# Changing a minibinder against a peptidoglycan binding-like protein

The target is a peptidoglycan binding-like domain-containing protein from Actinomycetes.

Target sequence: MGYVMQVQANPGVEQTATLRRGFTLGTTRLCQAMVALGMAHPTPVPQFPYSDHLDRDDFRDDQPVTDRAHAYLRALEQTRTDHGSRGHARLPGIPVHKLASGDGWHVTAQECREALAAYQLATTTGTPHPAALGDDVLPFLRTAARHNGFRTH

Starting binder: LNEEELLNQPVDPKEKKEFKRILKEIKRLLKKVAKHNPERQAVYKRNYEILDKHIKKPTKRDLEAAKDLLEAMRDFLANQ

Modelled complex:
């Protein structure tokens, strides 16, 4: 019941250089630890568009074939864009809603670097944290920060 | 000796000079951050103050934290 975090290649760089990992960050102790250390900050999970008005005739082979199916998919992508970090990041670090699900969230390289900075500062004061954060999450974040961040799937 | 124990060791004199230089640059950049985002600046300023308290005997962890903070501030400013 996890999602995949995939490192995003920089513009003009071949995608084969990207790293993917299956982490279970979004639900529990690792995400809570990241918040406690200042690596992430609480944000509300956005309301995605409702699909109750759609039926199976709106799709063929998993592709939209009606105007309302196309509008739904555009609204879905608009929700992701509106709740991205572009132009709206008030606090340093990773917005928690981007870690909550594999809904295509993009955690930027800047957000990764801010999380790394928060980790190091928290450890100067001896704040306890799970070993998996240092052993597994930090190496992934360092890689993502050197590239174009990561995306959840 | 694990990596956490190594990070708790004091820096050498060259590293202490580097730590002080980085803190000076962070302090200078706080003015620029404040122009764009005062709430974010308040977080960076508090982080700077934590590190500045260690200026007499910084550890290797303090130096790494200072480097990471400086890089984060530069990334923020480059995107303004």
């Amino acid at each position: 019941m996890g999602y995949v975090m995939q490192v995003q290649a920089n513009p003009g760089v071949e995608q084969t250089a990207t790293l993917r990992r299956g982490f279970t960050l979004g639900t529990t102790r690792l995400c809570q630890a990241m918040v406690a250390l200042g690596m992430a900050h609480p944000t509300p999970v956005p309301q995605f568009p409702y699909s109750d008005h759609l039926d199976r005739d709106d799709f063929r082979d998993d592709q939209p074939v009606t105007d309302r199916a196309h509008a739904y998919l555009r609204a879905l992508e608009q929700t992701r864009t509106d709740h991205g970090s572009r132009g709206h990041a008030r606090l340093p670090g990773i917005p928690v809603h981007k870690l909550a699900s594999g809904d295509g969230w993009h955690v930027t390289a800047q957000e990764c670097r801010e999380a790394l900075a928060a980790y190091q500062l928290a450890t100067t004061t001896g704040t306890p944290h799970p070993a998996a954060l240092g052993d597994d999450v930090l190496p992934f974040l360092r890689t993502a920060a050197r590239h174009n961040g990561f995306r959840t799937h | 000796l694990n990596e956490e124990e190594l990070l708790n060791q004091p820096v050498d004199p060259k590293e202490k000079k580097e730590f002080k230089r980085i803190l000076k640059e962070i302090k200078r950049l706080l003015k620029k951050v404040a122009k764009h985002n005062p709430e974010r600046q308040a977080v960076y300023k508090r982080n700077y103050e934590i590190l500045d308290k260690h200026i007499k005997k910084p550890t290797k962890r303090d130096l790494e934290a200072a480097k990471d903070l400086l890089e984060a501030m530069r990334d923020f400013l480059a995107n303004q």

All structures and binding effects here are computed, not measured, and may be mistaken.

## The target's Arg90 and Thr123 patches

Problem 1. The binder's Glu39 lies against the target's Arg90 and Leu91, forming a salt bridge with the arginine, while its Ala65 touches Gln120 and Leu121. What does E39Q/A65E do?

Solution. It is expected to reduce affinity sharply, and no reliable binding pose emerges. Glutamine gives up the charge pairing, and glutamate may crowd the space that alanine fills. Either change could be responsible.

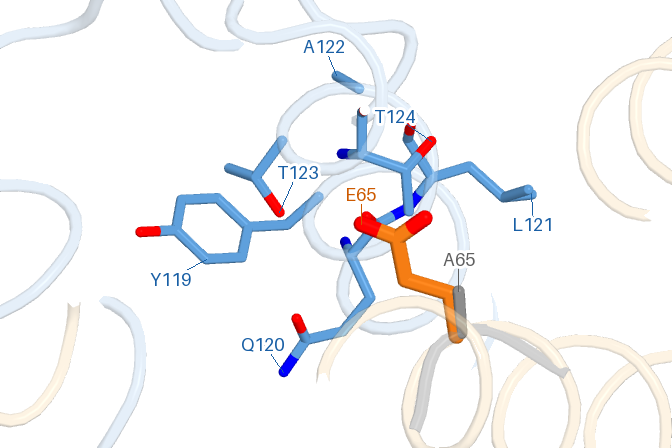
A65E overlaid on the earlier pose near Gln120 and Leu121, with the old side chain gray, the new one orange and target residues blue. These views use one predicted model apiece and draw its polar contacts as dashes; a bond that most other predictions lack is treated as absent in the text.

Problem 2. In helix 4, the binder's Arg61 contacts the target's Thr123 and Thr124 and hydrogen-bonds to the former. How does E39D/R61M fare, which also alters the partner of target Arg90?

Solution. The pair is predicted to destabilize the complex, leaving its geometry uncertain. Aspartate keeps the charge but has less reach, and methionine cannot donate arginine's hydrogen bond.

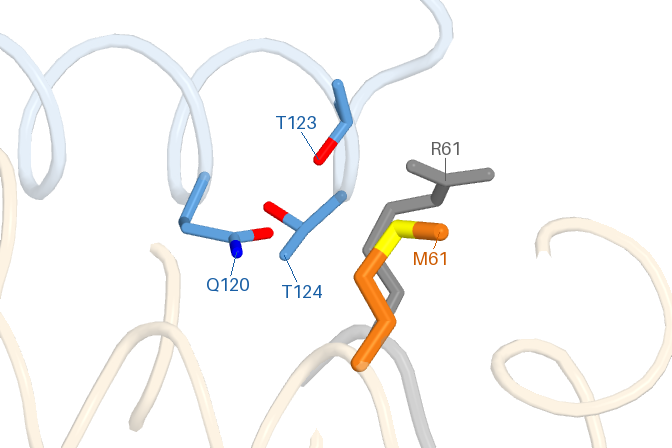
R61M beside the target's Gln120, Thr123 and Thr124.

Problem 3. E39D/L51I combines the same change opposite target Arg90 with one at the binder's Leu51, which rests on target Leu121. What follows?

Solution. Affinity is expected to fall, again without a trustworthy pose. The recurrence of E39D suggests that glutamate's length matters, although isoleucine, branched close to the backbone, may also suit helix 3 less well.

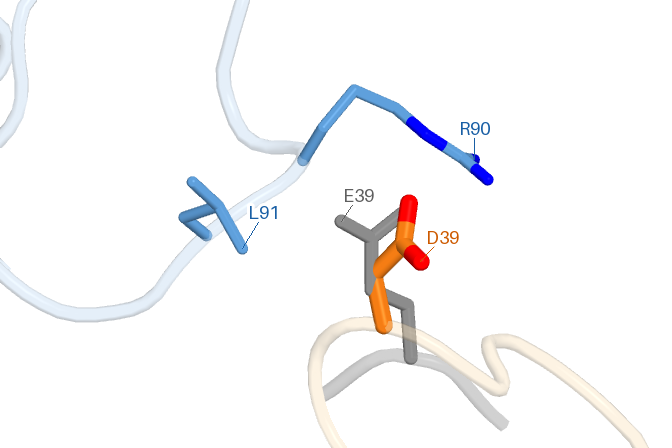
E39D beside the target's Arg90 and Leu91.

Problem 4. The binder's Arg40 hydrogen-bonds to the backbone of target Leu91, leans on Pro92 and pairs with Glu114. What happens when it changes together with its Arg90-facing neighbor, in E39I/R40Y?

Solution. The prediction is a strongly destabilized complex with no settled arrangement. Neither new side chain can form a salt bridge, so this patch probably loses its charge complementarity.

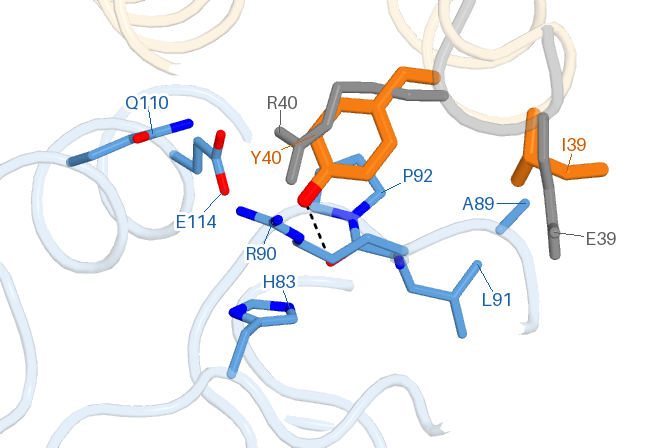
E39I/R40Y near the target's Arg90, Leu91, Pro92 and Glu114.

Problem 5. R61Y/N79Q alters both ends of the binder's helix 4, where Arg61 hydrogen-bonds to target Thr123 and Asn79 to target Gln110. What is the effect?

Solution. This candidate is expected to reduce affinity greatly and cannot be placed with confidence. A rigid ring may fit poorly where flexible arginine lies, but the longer amide at 79 could contribute too.

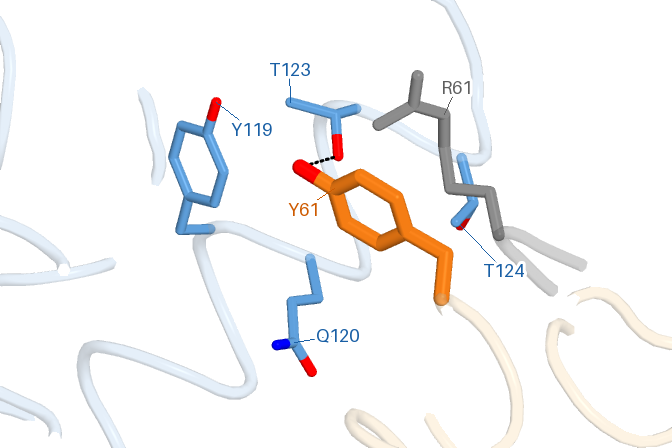
R61Y near the target's Gln120, Thr123 and Thr124.

## Around the target's Gln120 and Glu114

Problem 6. The binder's Asp68, midway along helix 4, sits against target Ala117. What comes of D68N?

Solution. It is predicted to stabilize the complex substantially and becomes the running best. Asn68 touches the target's Arg113, Leu116 and Ala117 and hydrogen-bonds to Gln120. That glutamine also gains a hydrogen bond to the backbone of binder Ala65 and contact with binder Arg61. Some contacts loosen, including the bond from binder Asn79 to target Gln110.

A neutral amide probably costs less to bury than a carboxylate, and it can donate hydrogen bonds as well as accept them.

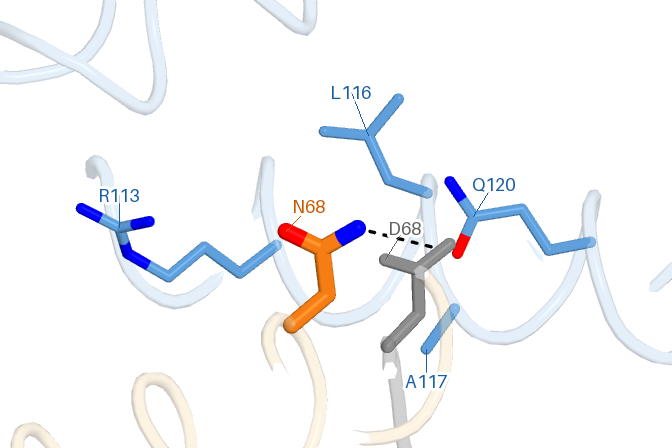
D68N with the target's Arg113, Leu116, Ala117 and Gln120.

Problem 7. In the running best, binder Glu3 forms a salt bridge with target Arg142, and binder Ala65 nestles against target Gln120 and Leu121. What does E3R/A65F do?

Solution. A steep drop in affinity is expected, with no dependable pose. Phenylalanine is probably too large for this close approach, while arginine at 3 could repel its former partner.

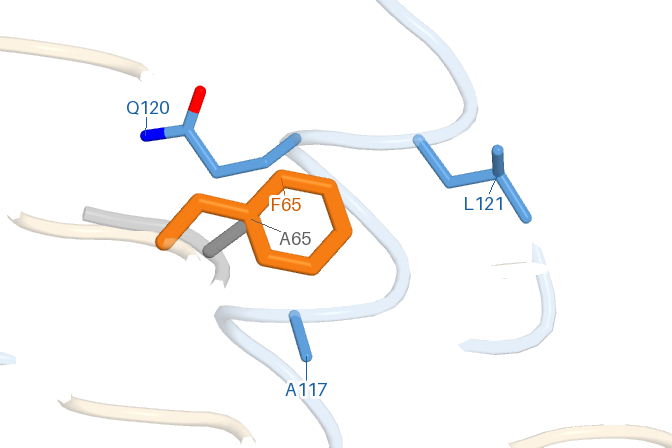
A65F near the target's Ala117, Gln120 and Leu121.

Problem 8. Consider R40E/A65L, which replaces the binder's partner for target Glu114 and its alanine beside target Gln120. How does it compare?

Solution. The complex is predicted to be greatly destabilized, and its structure is unresolved. Glutamate at 40 would face a like charge, and leucine is another bulky replacement at 65. Their effects cannot be separated.

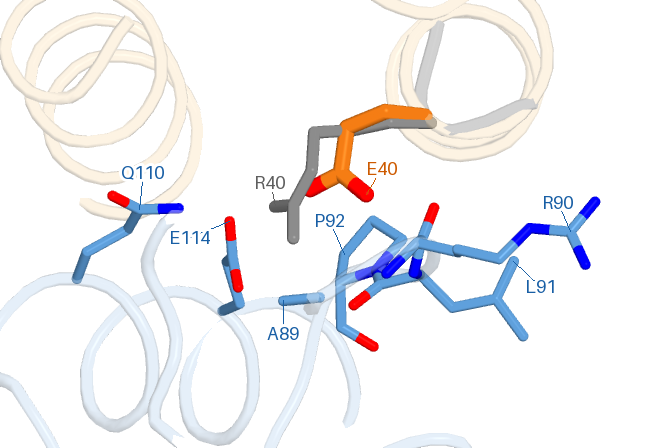
R40E overlaid on the earlier pose near the target's Leu91, Pro92 and Glu114.

Problem 9. Binder Arg40 engages both the charge of target Glu114 and the backbone of target Leu91. What does R40K do on its own?

Solution. It is expected to reduce affinity markedly. Lys40 keeps the salt bridge and touches the target's Ala89, Leu91 and Pro92, but the backbone hydrogen bond disappears. The bonds from binder Ala65 and Asn68 to target Gln120 go too. Positive charge alone seems insufficient: hydrogen bonding to this stretch of the target may help seat the whole binder.

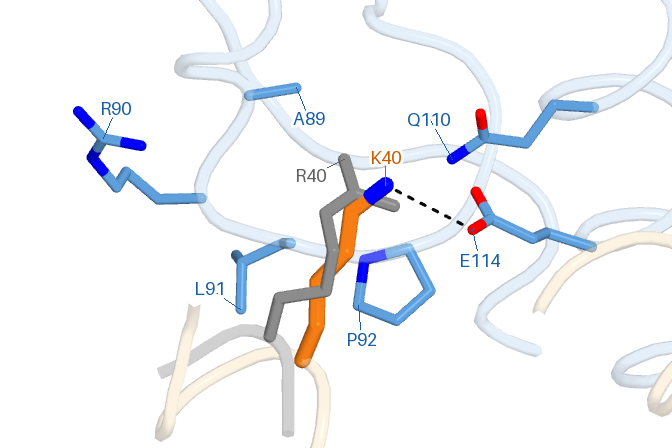
R40K with the target's Ala89, Leu91, Pro92 and Glu114.

## The margins and the central helices

Problem 10. Neither His36 in the binder's helix 2 nor Lys60 in its helix 4 keeps steady contact with the target. What is the result of H36F/K60Y?

Solution. This pair is expected to enhance affinity and is carried forward. Both new rings also lack lasting target contact, though binder Arg61 regains its packing against target Thr123. The contacts do not really explain the gain, which may come from within the binder's fold.

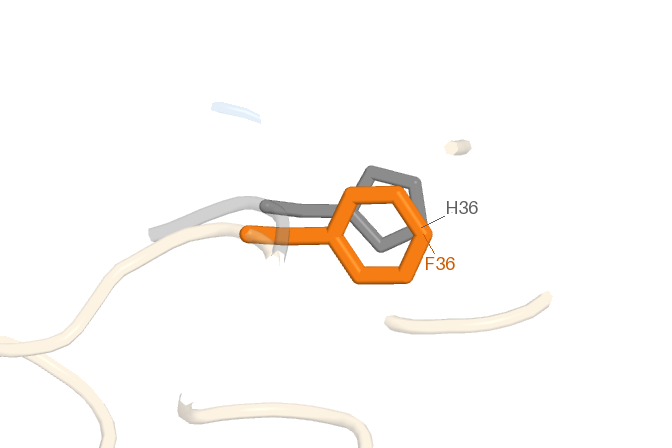
H36F, with no target residue close enough to draw.

Problem 11. Asn8, in the binder's helix 1, has no persistent partner on the target. What does N8D do?

Solution. Predicted affinity is essentially unchanged, so the running best stays. Asp8 finds no partner either. Binder Glu4 gains a salt bridge with target Arg142, but such a peripheral pairing may be worth little.

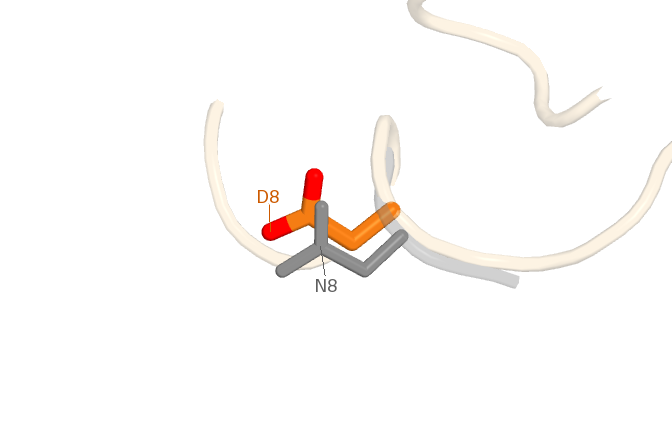
N8D, with no target residue near enough to appear.

Problem 12. Binder Arg40 now hydrogen-bonds to the backbone of target Ala89 and Leu91 while pairing with Glu114, and binder Leu51 still meets target Leu121. How does R40E/L51M fare?

Solution. It is predicted to destabilize the complex severely, with no credible pose. Methionine preserves the nonpolar character at 51, so the charge reversal is the likelier cause, though it is not tested alone.

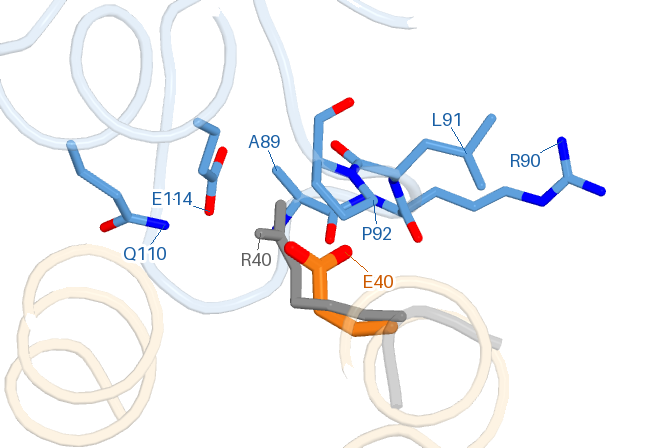
R40E overlaid on the earlier pose beside the target's Ala89, Leu91 and Glu114.

Problem 13. The binder's Leu7 only grazes target Arg142, and its Leu69 just brushes target Ala117. What happens with L7M/L69F?

Solution. Little change in affinity is expected, and the pair is set aside. Met7 has no steady target contact, and Phe69 remains marginal. Binder Asn79 recovers its bond to target Gln110, while binder Tyr44 loses its hold on Glu114 and Arg61 its contact with Gln120. These shifts may roughly cancel.

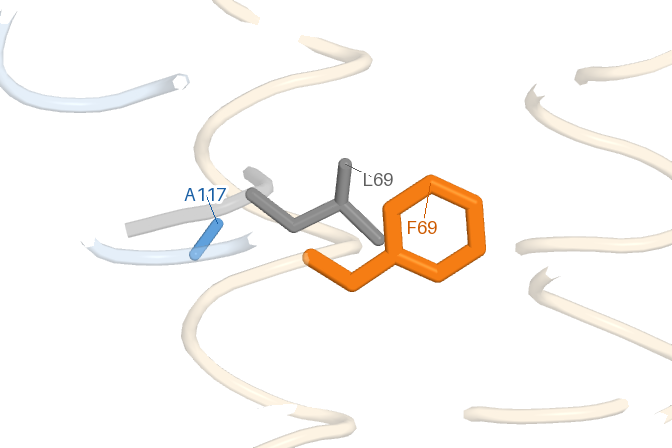
L69F near the target's Ala117.

Problem 14. Binder Glu64 lies against target Gln120, hydrogen-bonds to it and forms a salt bridge with Arg142. Binder Glu71 rests on target Arg113. What does E64Y/E71R do?

Solution. A large loss of affinity is expected, and the binder's placement becomes doubtful. Both changes remove a negative charge near a target arginine, and tyrosine may also disturb the bonding around Gln120.

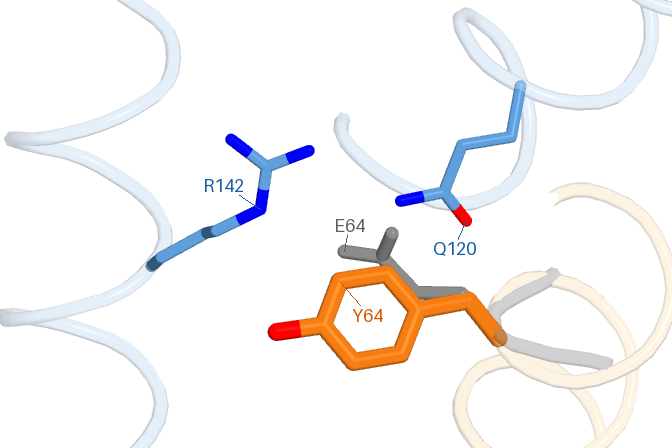
E64Y overlaid on the earlier pose beside the target's Gln120 and Arg142.

Problem 15. The binder's His54 touches target Thr124, while its Asp75 contacts target Gln110 and pairs with Arg113. What follows from H54L/D75H?

Solution. The candidate is predicted to destabilize the complex heavily and yields no convincing pose. Histidine cannot replace the carboxylate in the salt bridge, which is a plausible cause, but the change at 54 may share the responsibility.

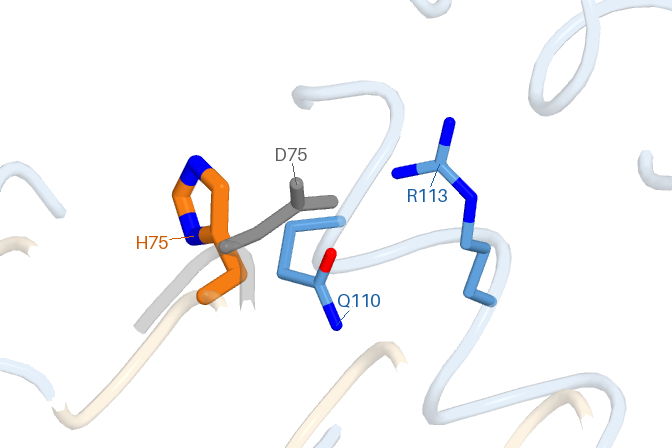
D75H beside the target's Gln110 and Arg113.

## From the target's Leu121 back to Arg90

Problem 16. Binder Asn47 lies against target Leu121, and binder Asp62 hydrogen-bonds to target Thr124. What is the effect of N47Y/D62V?

Solution. The pair is predicted to stabilize the complex and becomes the running best. Tyr47 covers the target's Ala118 as well as Leu121, whereas Val62 loses the hydrogen bond and hardly reaches Thr124. An aromatic ring plausibly suits this nonpolar patch better than an amide, although removing the charge at 62 could also help.

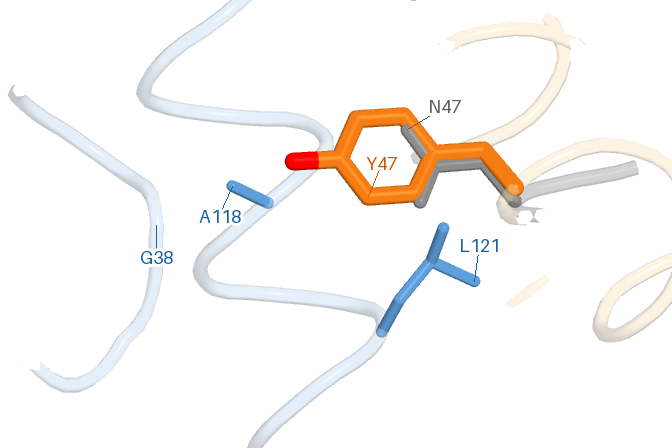
N47Y with the target's Gly38, Ala118 and Leu121.

Problem 17. Binder Arg40 still links the target's Ala89 and Leu91 backbone to Glu114, and binder Ile50 touches target Leu121. What does R40S/I50R do?

Solution. The complex is predicted to be about as stable as before, and the running best is retained. Ser40 contacts target Arg90 and hydrogen-bonds to it, while Arg50 keeps the contact with Leu121. Binder Val43 and Tyr44 also engage Arg90, with Tyr44 leaving target Pro92 and bonding to Gln110.

Arginine at 40 is therefore replaceable in this setting. Unlike lysine, serine finds another hydrogen bond to the same stretch, and the rearranged network may compensate.

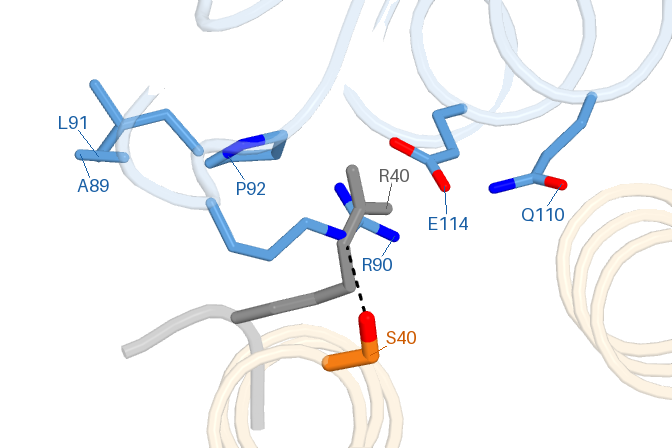
R40S near the target's Arg90, Leu91, Pro92 and Glu114.

Problem 18. The binder's Glu71 rests on target Arg113, and its Ala72 on target Glu114. How does E71R/A72V compare?

Solution. No appreciable shift in affinity is expected, so neither change is kept. Arg71 stays against Arg113 despite the like charge, and Val72 touches the target's Arg113, Glu114 and Ala117. Binder Tyr44 loses Glu114, while binder Asn37 and Asn79 gain hydrogen bonds. Added contact may offset repulsion. The tolerance of E71R here also points toward E64Y as the costlier change in Problem 14.

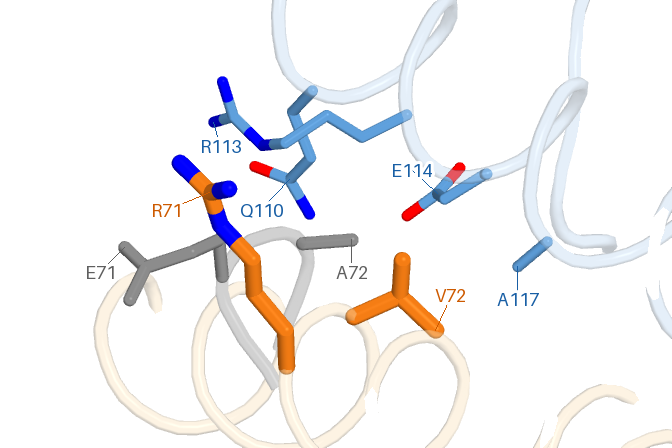
E71R/A72V with the target's Arg113, Glu114 and Ala117.

Problem 19. Asn37, in a binder loop, skims the target's Ala89 and Arg90, and binder Val62 makes only faint contact with target Thr124. What comes of N37W/V62L?

Solution. Affinity is expected to be enhanced, and both changes are kept. Trp37 lies across the target's Arg86, Ala89 and Arg90, and Leu62 reaches Thr124. Binder Arg40 gains a backbone-to-backbone hydrogen bond with Arg90, and Ile50 meets target Thr125. Binder Arg61 gives up its bond to Thr123 and its contact with Thr124, and Glu39 leaves Leu91. The larger side chains probably fill space at opposite ends of the interface, but neither can be credited alone.

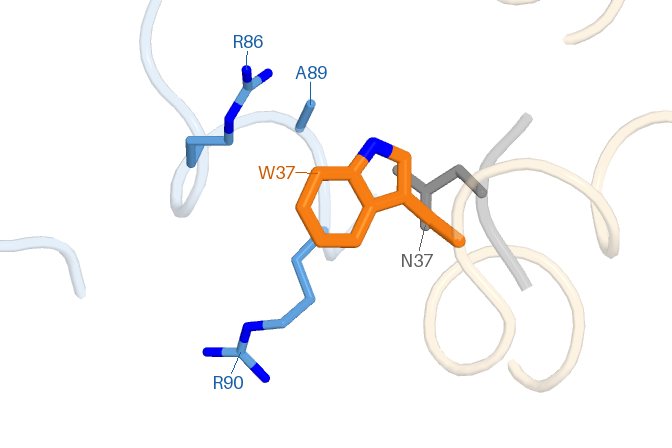
N37W with the target's Arg86, Ala89 and Arg90.

## What the target wants from a binder

The best design overall carries H36F/N37W/N47Y/K60Y/D62L/D68N. It is expected to enhance affinity greatly over the starting binder, and its modelled interface is confident.

Final binder: LNEEELLNQPVDPKEKKEFKRILKEIKRLLKKVAKFWPERQAVYKRYYEILDKHIKKPTYRLLEAAKNLLEAMRDFLANQ

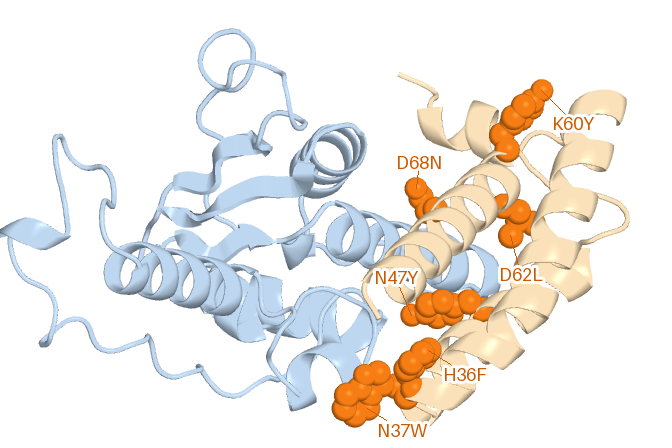
The final complex, with the target pale blue, the binder pale orange and side chains that differ from the start as orange spheres.

At the center, the predictions favor hydrogen bonding to target Gln120 from binder positions 64, 65 and 68. A neutral asparagine at 68 is the best-supported gain. Position 65 appears to need a small side chain, although every larger replacement comes with another change.

Around this center, they favor acidic binder residues at 39, 64 and 75, facing the target's Arg90, Arg142 and Arg113. At 40, arginine bonds to the target backbone and pairs with Glu114, and serine with Arg50 offers a comparable alternative.

On the evidence of paired changes, they also favor large rings at binder 47, over target Ala118 and Leu121, and at 37, against target Arg86, Ala89 and Arg90. Leucines at binder 51 and 62 cover target Leu121 and Thr124. The rings at 36 and 60 accompany a gain that remains unexplained.

The predictions argue against lysine at 40 and, less directly, against glutamate or tyrosine there, bulk at 65, a shorter or uncharged residue at 39, methionine or tyrosine at 61, and removing the acids at 64 and 75.